A tyrosine, carried on a helix near the end of the chain, was the landmark of this site. It belonged to our target, an acyl-CoA thioesterase from a Gammaproteobacteria bacterium, and the design facing it was a 63-residue minibinder. Every structure and outcome here came from computer prediction, and none was measured.

The target's sequence: MIESQWKHVVEWGECDPAGIVFYPNFYRWFDTSSHHMMKIHGFGQNEMISLYGIVGFPLIEAHAKFLQPLRWEDQVKVQSFIQKHSRRTFTIQHKIYRLTDSEELCVDGYEVRIWGMKDKETGVLNAWNLPDEFIQYLTNSSD

The starting binder's sequence: DELAEARQKAEDAARIATENPTEESLLVDRQAVFVKVGGDVYFAMLVKNSKGEWKLKRIRKAR

This is the structural model for those sequences.
Amino acid sequence: MIESQWKHVVEWGECDPAGIVFYPNFYRWFDTSSHHMMKIHGFGQNEMISLYGIVGFPLIEAHAKFLQPLRWEDQVKVQSFIQKHSRRTFTIQHKIYRLTDSEELCVDGYEVRIWGMKDKETGVLNAWNLPDEFIQYLTNSSD
Amino acid sequence: DELAEARQKAEDAARIATENPTEESLLVDRQAVFVKVGGDVYFAMLVKNSKGEWKLKRIRKAR
């Protein structure tokens, strides 16, 4: 399984007047964690743009369940992993934990992304078939 | 030949990764490396063994 973790301490400015994280920030954390995961596995966006001529990994779908609130100065871990893929999409699951003496799941969500390619004649952004190299990487786990 | 050069570059990358662990390399047990030889790009999959050494597992032409 292709996975990563990314740690963060909740900042005051990420919270709303009720003192809990303003929900769009969870999507910012999803995005940060997804790019981190791709980079540490060798599929960083800038390198893939250079190698394949894509525009990046555009998001086509995102969802979140908000299970427990998070507050200023909470220590969090965002665990991300590629849960599944199709011919043209890959789905990144994100689990956000509050870290104390234990790990409490606070947000559970996912992103669906593509390898985005602009059609040279129309300028329309299209989903590229996932490169065979990427599929080989996804399917050949460390086990 | 071209594949042999690409393989050597990928094996060098594995050795360098073993000798110079980073915070990021400690988080993963597999990574992709793309090496350029002439006008071609090769995809190499590196895997970390139980001793923490990066080894070339697979290499093929990418483009």
């Amino acid at each position: 399984m292709i996975e990563s973790q990314w740690k963060h301490v909740v900042e005051w400015g990420e919270c709303d007047p009720a003192g809990i994280v303003f929900y769009p920030n969870f999507y910012r954390w999803f995005d940060t964690s997804s790019h981190h995961m791709m980079k540490i596995h060798g599929f960083g966006q800038n390198e893939m743009i250079s190698l394949y001529g894509i525009v990046g990994f555009p998001l086509i779908e995102a969802h979140a369940k908000f299970l427990q609130p998070l507050r200023w100065e909470d220590q969090v871990k965002v665990q991300s992993f590629i849960q599944k893929h199709s011919r043209r999409t890959f789905t990144i699951q994100h689990k956000i934990y509050r870290l104390t003496d234990s790990e409490e799941l606070c947000v559970d969500g996912y992103e669906v992304r593509i390898w985005g390619m602009k059609d040279k004649e129309t300028g329309v952004l299209n989903a590229w078939n996932l490169p065979d190299e990427f599929i080989q990487y996804l399917t050949n786990s460390s086990d | 030949d071209e594949l042999a050069e690409a393989r050597q570059k990928a094996e060098d990358a594995a050795r360098i990764a073993t000798e110079n662990p980073t915070e990021e390399s400690l988080l993963v047990d597999r990574q992709a490396v793309f090496v350029k030889v002439g006008g071609d790009v090769y995809f190499a999959m590196l895997v970390k063994n139980s001793k923490g050494e990066w080894k070339l597992k697979r290499i093929r032409k990418a483009r």

That tyrosine was Y137, and the binder's R30, A32, F43 and M45 gathered around it. The binder's first strand also ran past target H41, G42 and F43, placing F34 against target F43, M48 and L51. Each candidate was built on the current lead, the best design up to that point, and compared with it.

We began with L27Q, and in silico the variant's affinity improved over the starting design. The leucine, on the binder's second helix, had only grazed target Q5. Glutamine hydrogen-bonded to the backbone of Q5 and rested against both Q5 and I40, so its amide probably found a use for a polar group that leucine could not engage. This became the current lead.

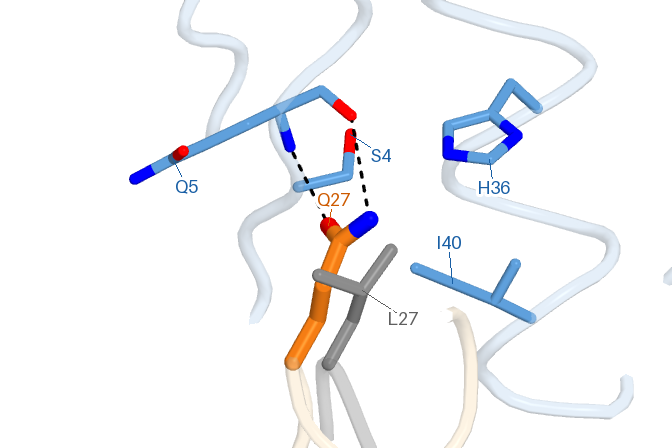
L27Q beside target S4, Q5, H36 and I40, with the old side chain gray, the new one orange and target residues blue. Throughout, dashed lines are the polar contacts of just the one model drawn; a bond that most other predictions lack is treated as absent in the text.

With A32K, the complex was predicted to be far less stable. The alanine, on the first strand, had made a backbone-to-backbone hydrogen bond with target H41 while nestling against G42, F43 and Y137. With lysine, the binder could not be placed reliably. A long, charged chain presumably did not fit that snug spot.

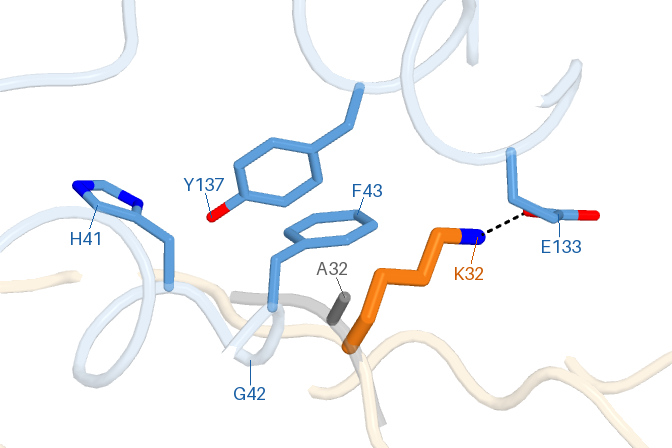
A32K with target H41, G42, F43, E133 and Y137.

The computed effect of A62H on binding was about neutral. In the binder's tail, alanine had leaned on target E133. Histidine hydrogen-bonded to E133 and the backbone of L51 and touched Y52, but these additions brought no clear benefit, and alanine stayed.

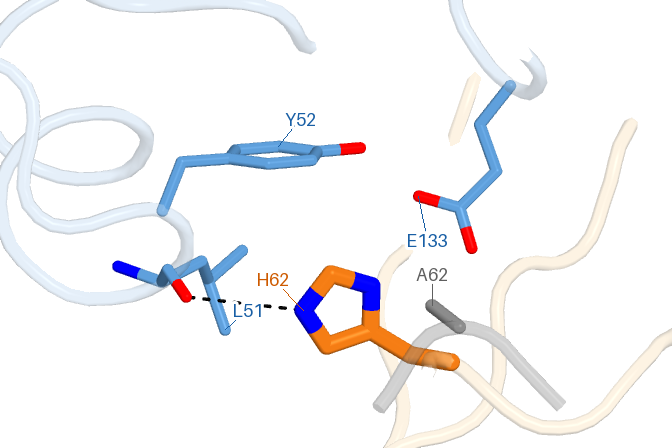
A62H near target L51, Y52 and E133.

For V28E, modelled affinity fell far below the current lead's. This loop valine had lain against target I40 and H41. Glutamate kept the I40 contact and hydrogen-bonded to H41, but the binder's Q27 lost its hold on I40 and the Q5 backbone. A charge on this partly greasy patch may have unsettled its neighbor.

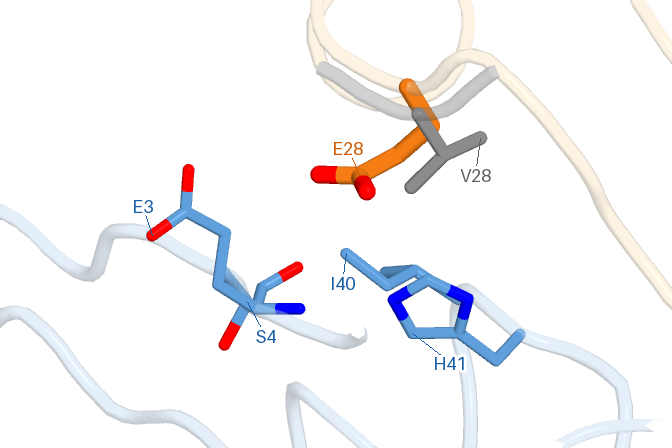
V28E with target E3, S4, I40 and H41.

Given E24M/A32F/F43N/V47N, the complex was expected to be much less stable. Binder E24 had touched target H36 and I40, A32 had sat beside Y137, F43 had met E133, and V47 had brushed N140. No dependable arrangement emerged for the variant. Crowding at position 32 was plausible, though no single swap could be blamed.

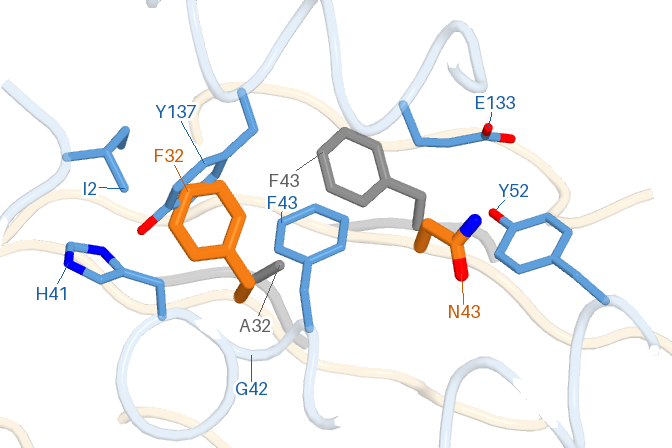
A32F/F43N laid onto the earlier design's pose, with target H41, G42, F43, E133 and Y137 among the residues drawn.

The predicted effect of R63L was roughly neutral. The binder's terminal arginine had touched target L51 and hydrogen-bonded to its backbone. Leucine lay against Y52 instead, while its own backbone bonded to E133. The tail apparently had comparable ways to settle, and we kept arginine.

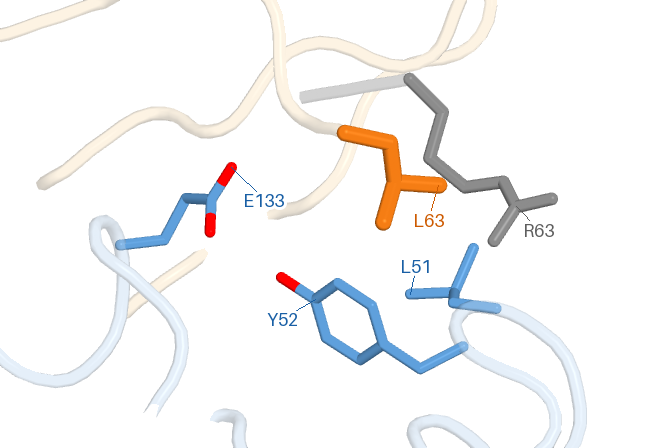
R63L near target L51, Y52 and E133.

In silico, A32S lowered affinity relative to the current lead. Serine preserved alanine's backbone pairing with target H41 and added hydrogen bonds to the backbones of H41 and G42. Elsewhere, binder R58 reached Q136, but R60 lost its salt bridge to E133. Burying a hydroxyl beside the target's F43 and Y137 rings may have cost more than the new bonds repaid.

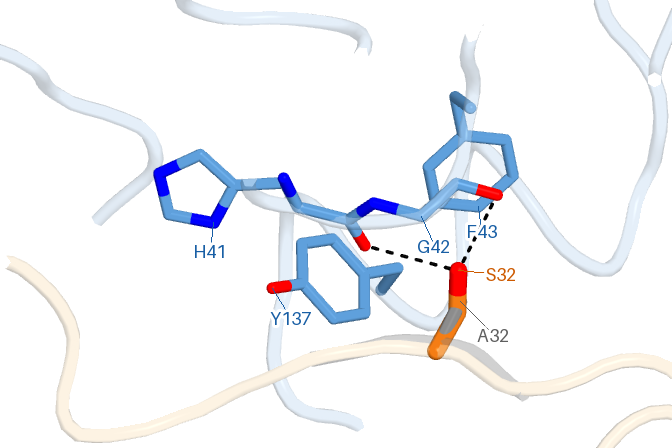
A32S with target H41, G42, F43 and Y137.

With A32M, the modelled complex was far less stable. Methionine retained the H41 backbone bond but lacked alanine's contact with G42. Binder F34 came away from target F43, the R60 salt bridge to E133 broke, and binder F43 picked up L51 and Y52. The extra bulk seemed to shift the surrounding interface.

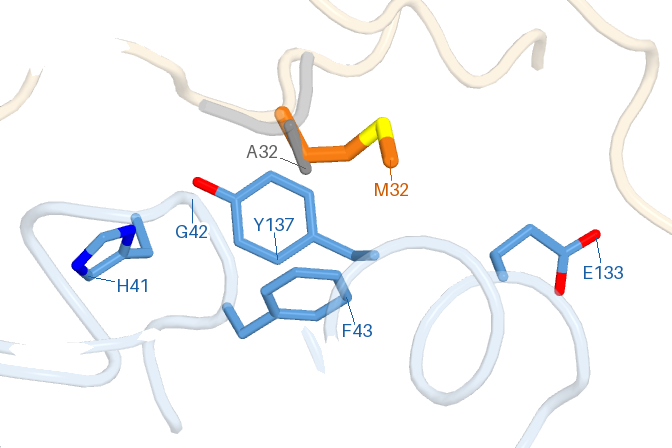
A32M with target H41, G42, F43, E133 and Y137.

The effect of K57E on predicted binding was about neutral. On the third strand, lysine had hydrogen-bonded to target N140 and touched S142, whereas glutamate made no lasting contact. New hydrogen bonds from binder Q27 to H36 and from R30 to N140 may have compensated. The current lead stood.

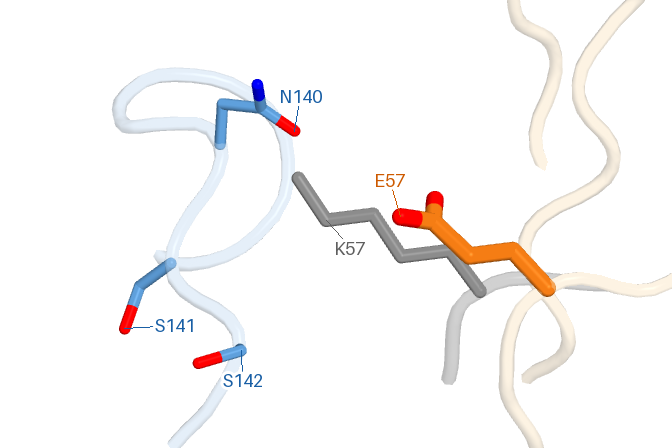
K57E near target N140, S141 and S142.

Computed affinity for R30K/F34Y/V41A/A62S declined sharply. Lysine kept the hydrogen bonds to target Y137 but lost arginine's contacts with I2 and N140. Tyrosine at 34 held M48 and L51 but let go of target F43. The smaller A41 now only skimmed L51, and S62 loosened from E133. The interface thinned in several places, and the causes could not be separated.

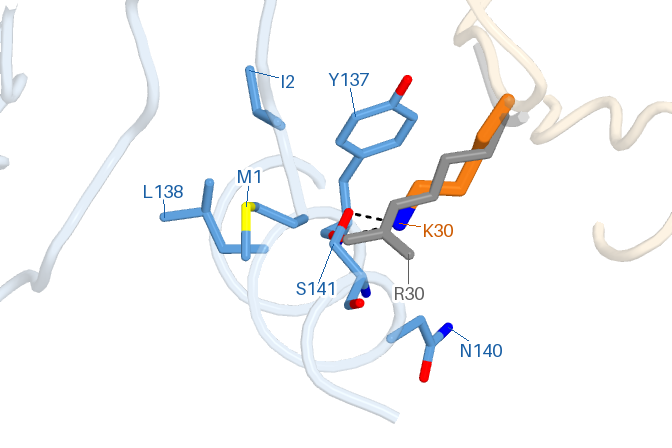
R30K with target M1, I2, Y137, L138, N140 and S141.

Once the binder acquired Q27K, the complex was predicted to be far less stable. Glutamine had bonded to the target's Q5 backbone and lain against I40, while lysine left the binder without a trustworthy placement. Since both can donate hydrogen bonds, the position probably preferred the shorter, uncharged amide.

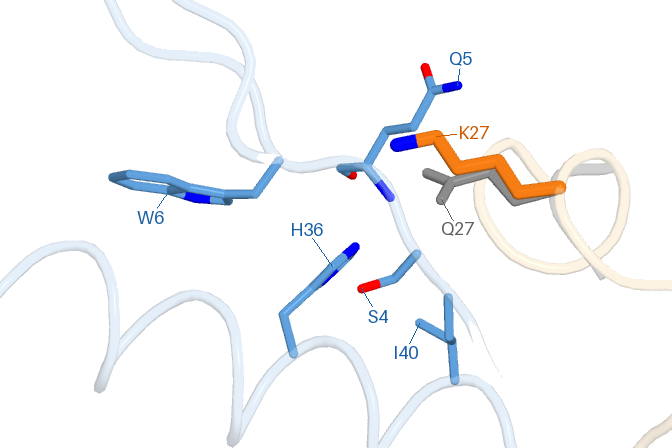
Q27K laid onto the earlier design's pose, with target S4, Q5, W6, H36 and I40.

The modelled effect of A32V was strongly detrimental. Valine reproduced alanine's contacts with target H41, G42, F43 and Y137, and binder Q31 gained a contact with H41. Yet binder F34 again parted from target F43. Even a small branched side chain appeared to be more than this position could hold.

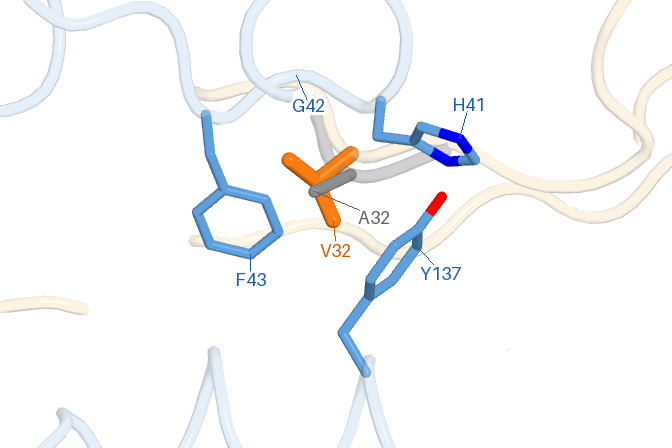
A32V with target H41, G42, F43 and Y137.

In silico, D29N raised affinity over the current lead. Neither aspartate nor asparagine at this loop position touched the target consistently. Binder R30 gained a hydrogen bond to N140, and R63 a contact with Y52. Removing the charge may have helped the loop position R30, though the contacts did not establish a cause. D29N joined L27Q in the current lead.

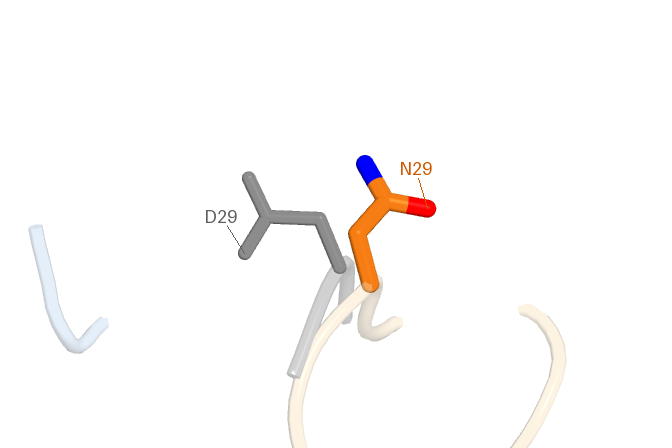
D29N, with no target residue close enough to be drawn.

With E24A, the complex was expected to be about as stable as before. Glutamate and alanine both rested against target I40 from the second helix, suggesting that the carboxylate contributed little. The swap was not adopted on this result.

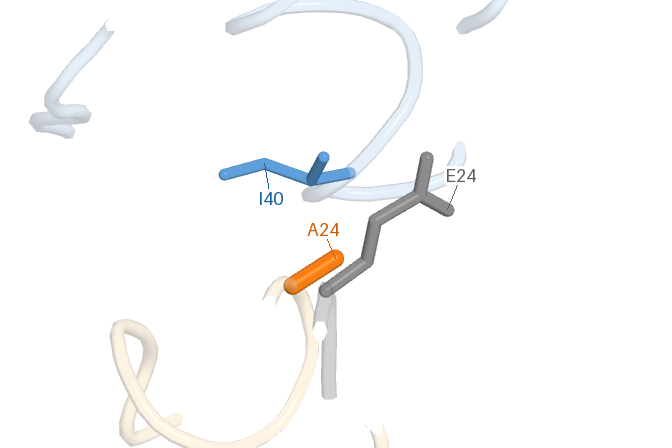
E24A beside target I40.

The computed effect of R30F/F34Y/R58S/R60V was strongly unfavorable. Phenylalanine at 30 kept its backbone bond to target Y137 but lost arginine's bonds to N140 and the Y137 backbone. Y34 again missed target F43. S58 gave up arginine's contacts with S141, S142 and D143, and V60, like the arginine before it, was marginal. Binder Q27 also released Q5 and I40. Any of these losses might have contributed.

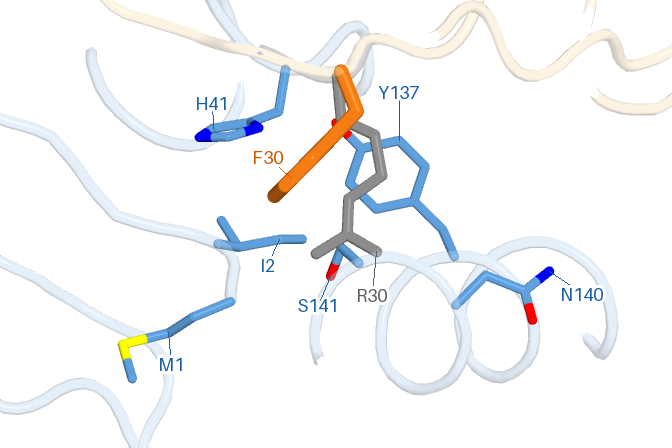
R30F with target M1, I2, H41, Y137, N140 and S141.

For K36R, predicted affinity was about on par with the current lead's. Both side chains merely brushed target L51 from the first strand, so trading one positive charge for another changed little, and lysine remained.

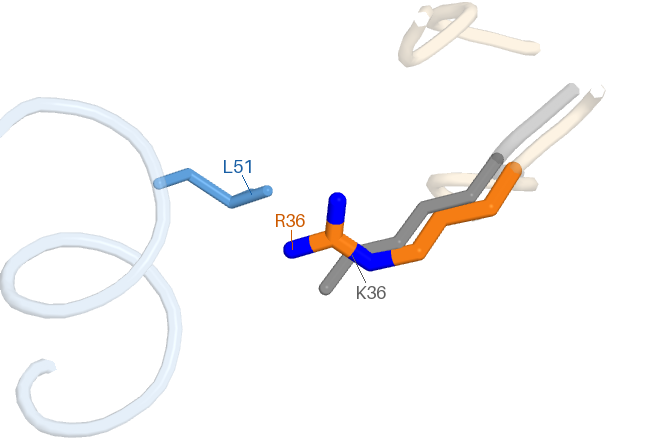
K36R near target L51.

Given E24A/V33I/S50K/R58S, the modelled complex was more stable. A24 still touched target I40, and positions 33 and 50 had no regular target contact before or after. S58 surrendered arginine's salt bridge to D143 and its contacts with S141 and S142. Meanwhile binder F43 reached Q136, R60 settled against E133, and R63 left L51 and Y52 for a salt bridge with D132, although A32 lost touch with G42. A closer fit to the helix bearing Y137 may explain the gain. E24A alone had been neutral and the others were never isolated, so none earned individual credit. All four entered the current lead.

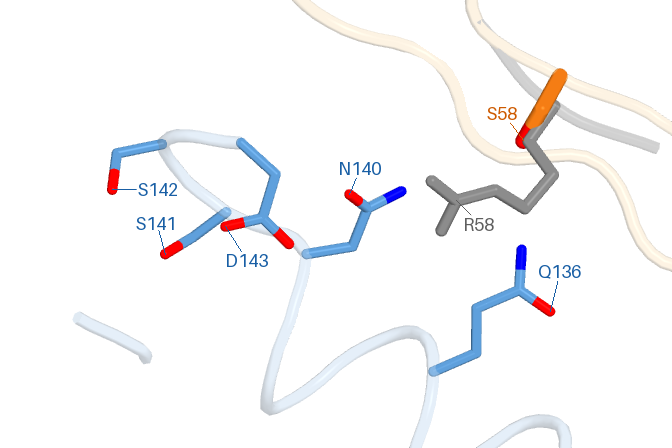
R58S with target Q136, N140, S141, S142 and D143.

The effect of Q31M on binding was predicted to be about neutral. This first-strand glutamine had bonded to target Y137 through its backbone, while methionine made only glancing contact with I40, H41 and Y137. The glutamine side chain seemed dispensable, but with no gain from the swap it stayed.

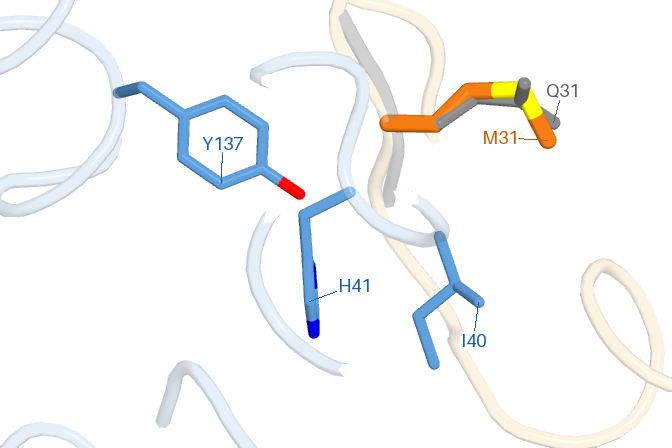
Q31M near target I40, H41 and Y137.

In silico, F34M left affinity far below the current lead's. Phenylalanine had spanned target F43, M48, L51 and E133, whereas methionine reached only E47. Binder F43 took up the vacated hydrophobic contacts but left Q136, and both the R60 salt bridge to E133 and the Q27 bond to Q5 disappeared. A flexible chain apparently could not stand in for the broad, rigid ring.

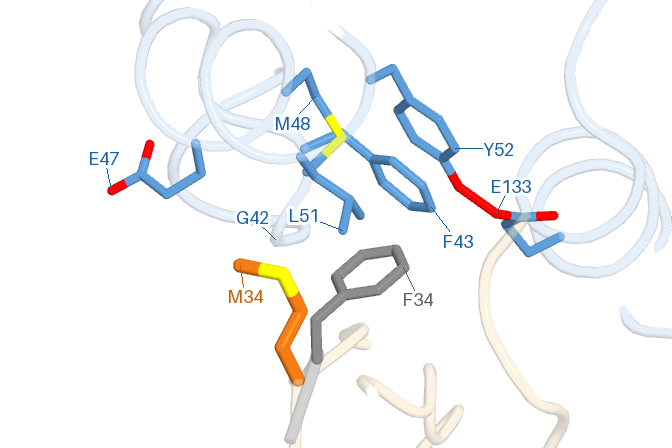
F34M with target G42, F43, E47, M48, L51, Y52 and E133.

The best design overall therefore carried E24A/L27Q/D29N/V33I/S50K/R58S. It was predicted to bind far better than the starting design, with a confidently modelled interface.

Its sequence: DELAEARQKAEDAARIATENPTEASLQVNRQAIFVKVGGDVYFAMLVKNKKGEWKLKSIRKAR

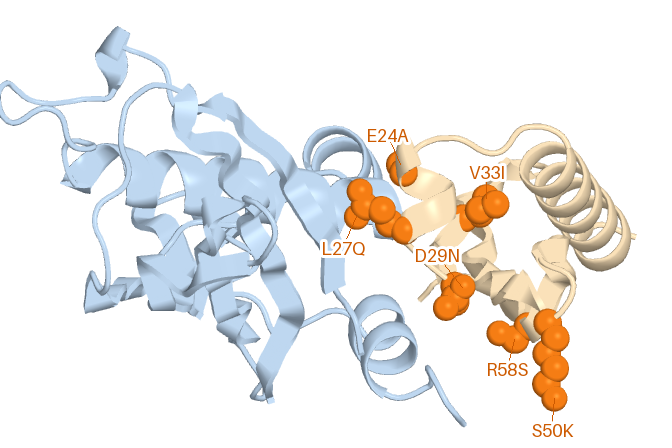
The whole final complex, with the target pale blue, the binder pale orange and side chains that differ from the start as orange spheres.

So what did this target want? Above all, the predictions favored a tiny nonpolar side chain at binder position 32, where the backbone paired with target H41 beside F43 and Y137. Alanine outperformed serine, valine, methionine and lysine there. They favored phenylalanine at 34, covering target F43, M48 and L51. Methionine did much worse, and tyrosine appeared only in combinations that fared poorly.

Along the edge formed by target Q5, I40 and H41, the predictions favored neutral residues: glutamine at 27 to bond with the Q5 backbone and valine at 28 for nonpolar contact, with asparagine at 29 helping indirectly. Lysine at 27 and glutamate at 28 were the swaps to avoid. Against the Y137 helix, the best design used R30, F43 and M45, with R60 and R63 pairing with target E133 and D132, though R30, F43 and R60 were changed only in groups and M45 went untested.

Positions 24, 31, 36, 57, 62 and 63 tolerated the single swaps tried, and extra hydrogen bonds did not in themselves improve a candidate. What the predictions favored was a close fit at 32 and 34, with uncharged side chains at 27 and 28 holding the neighboring edge.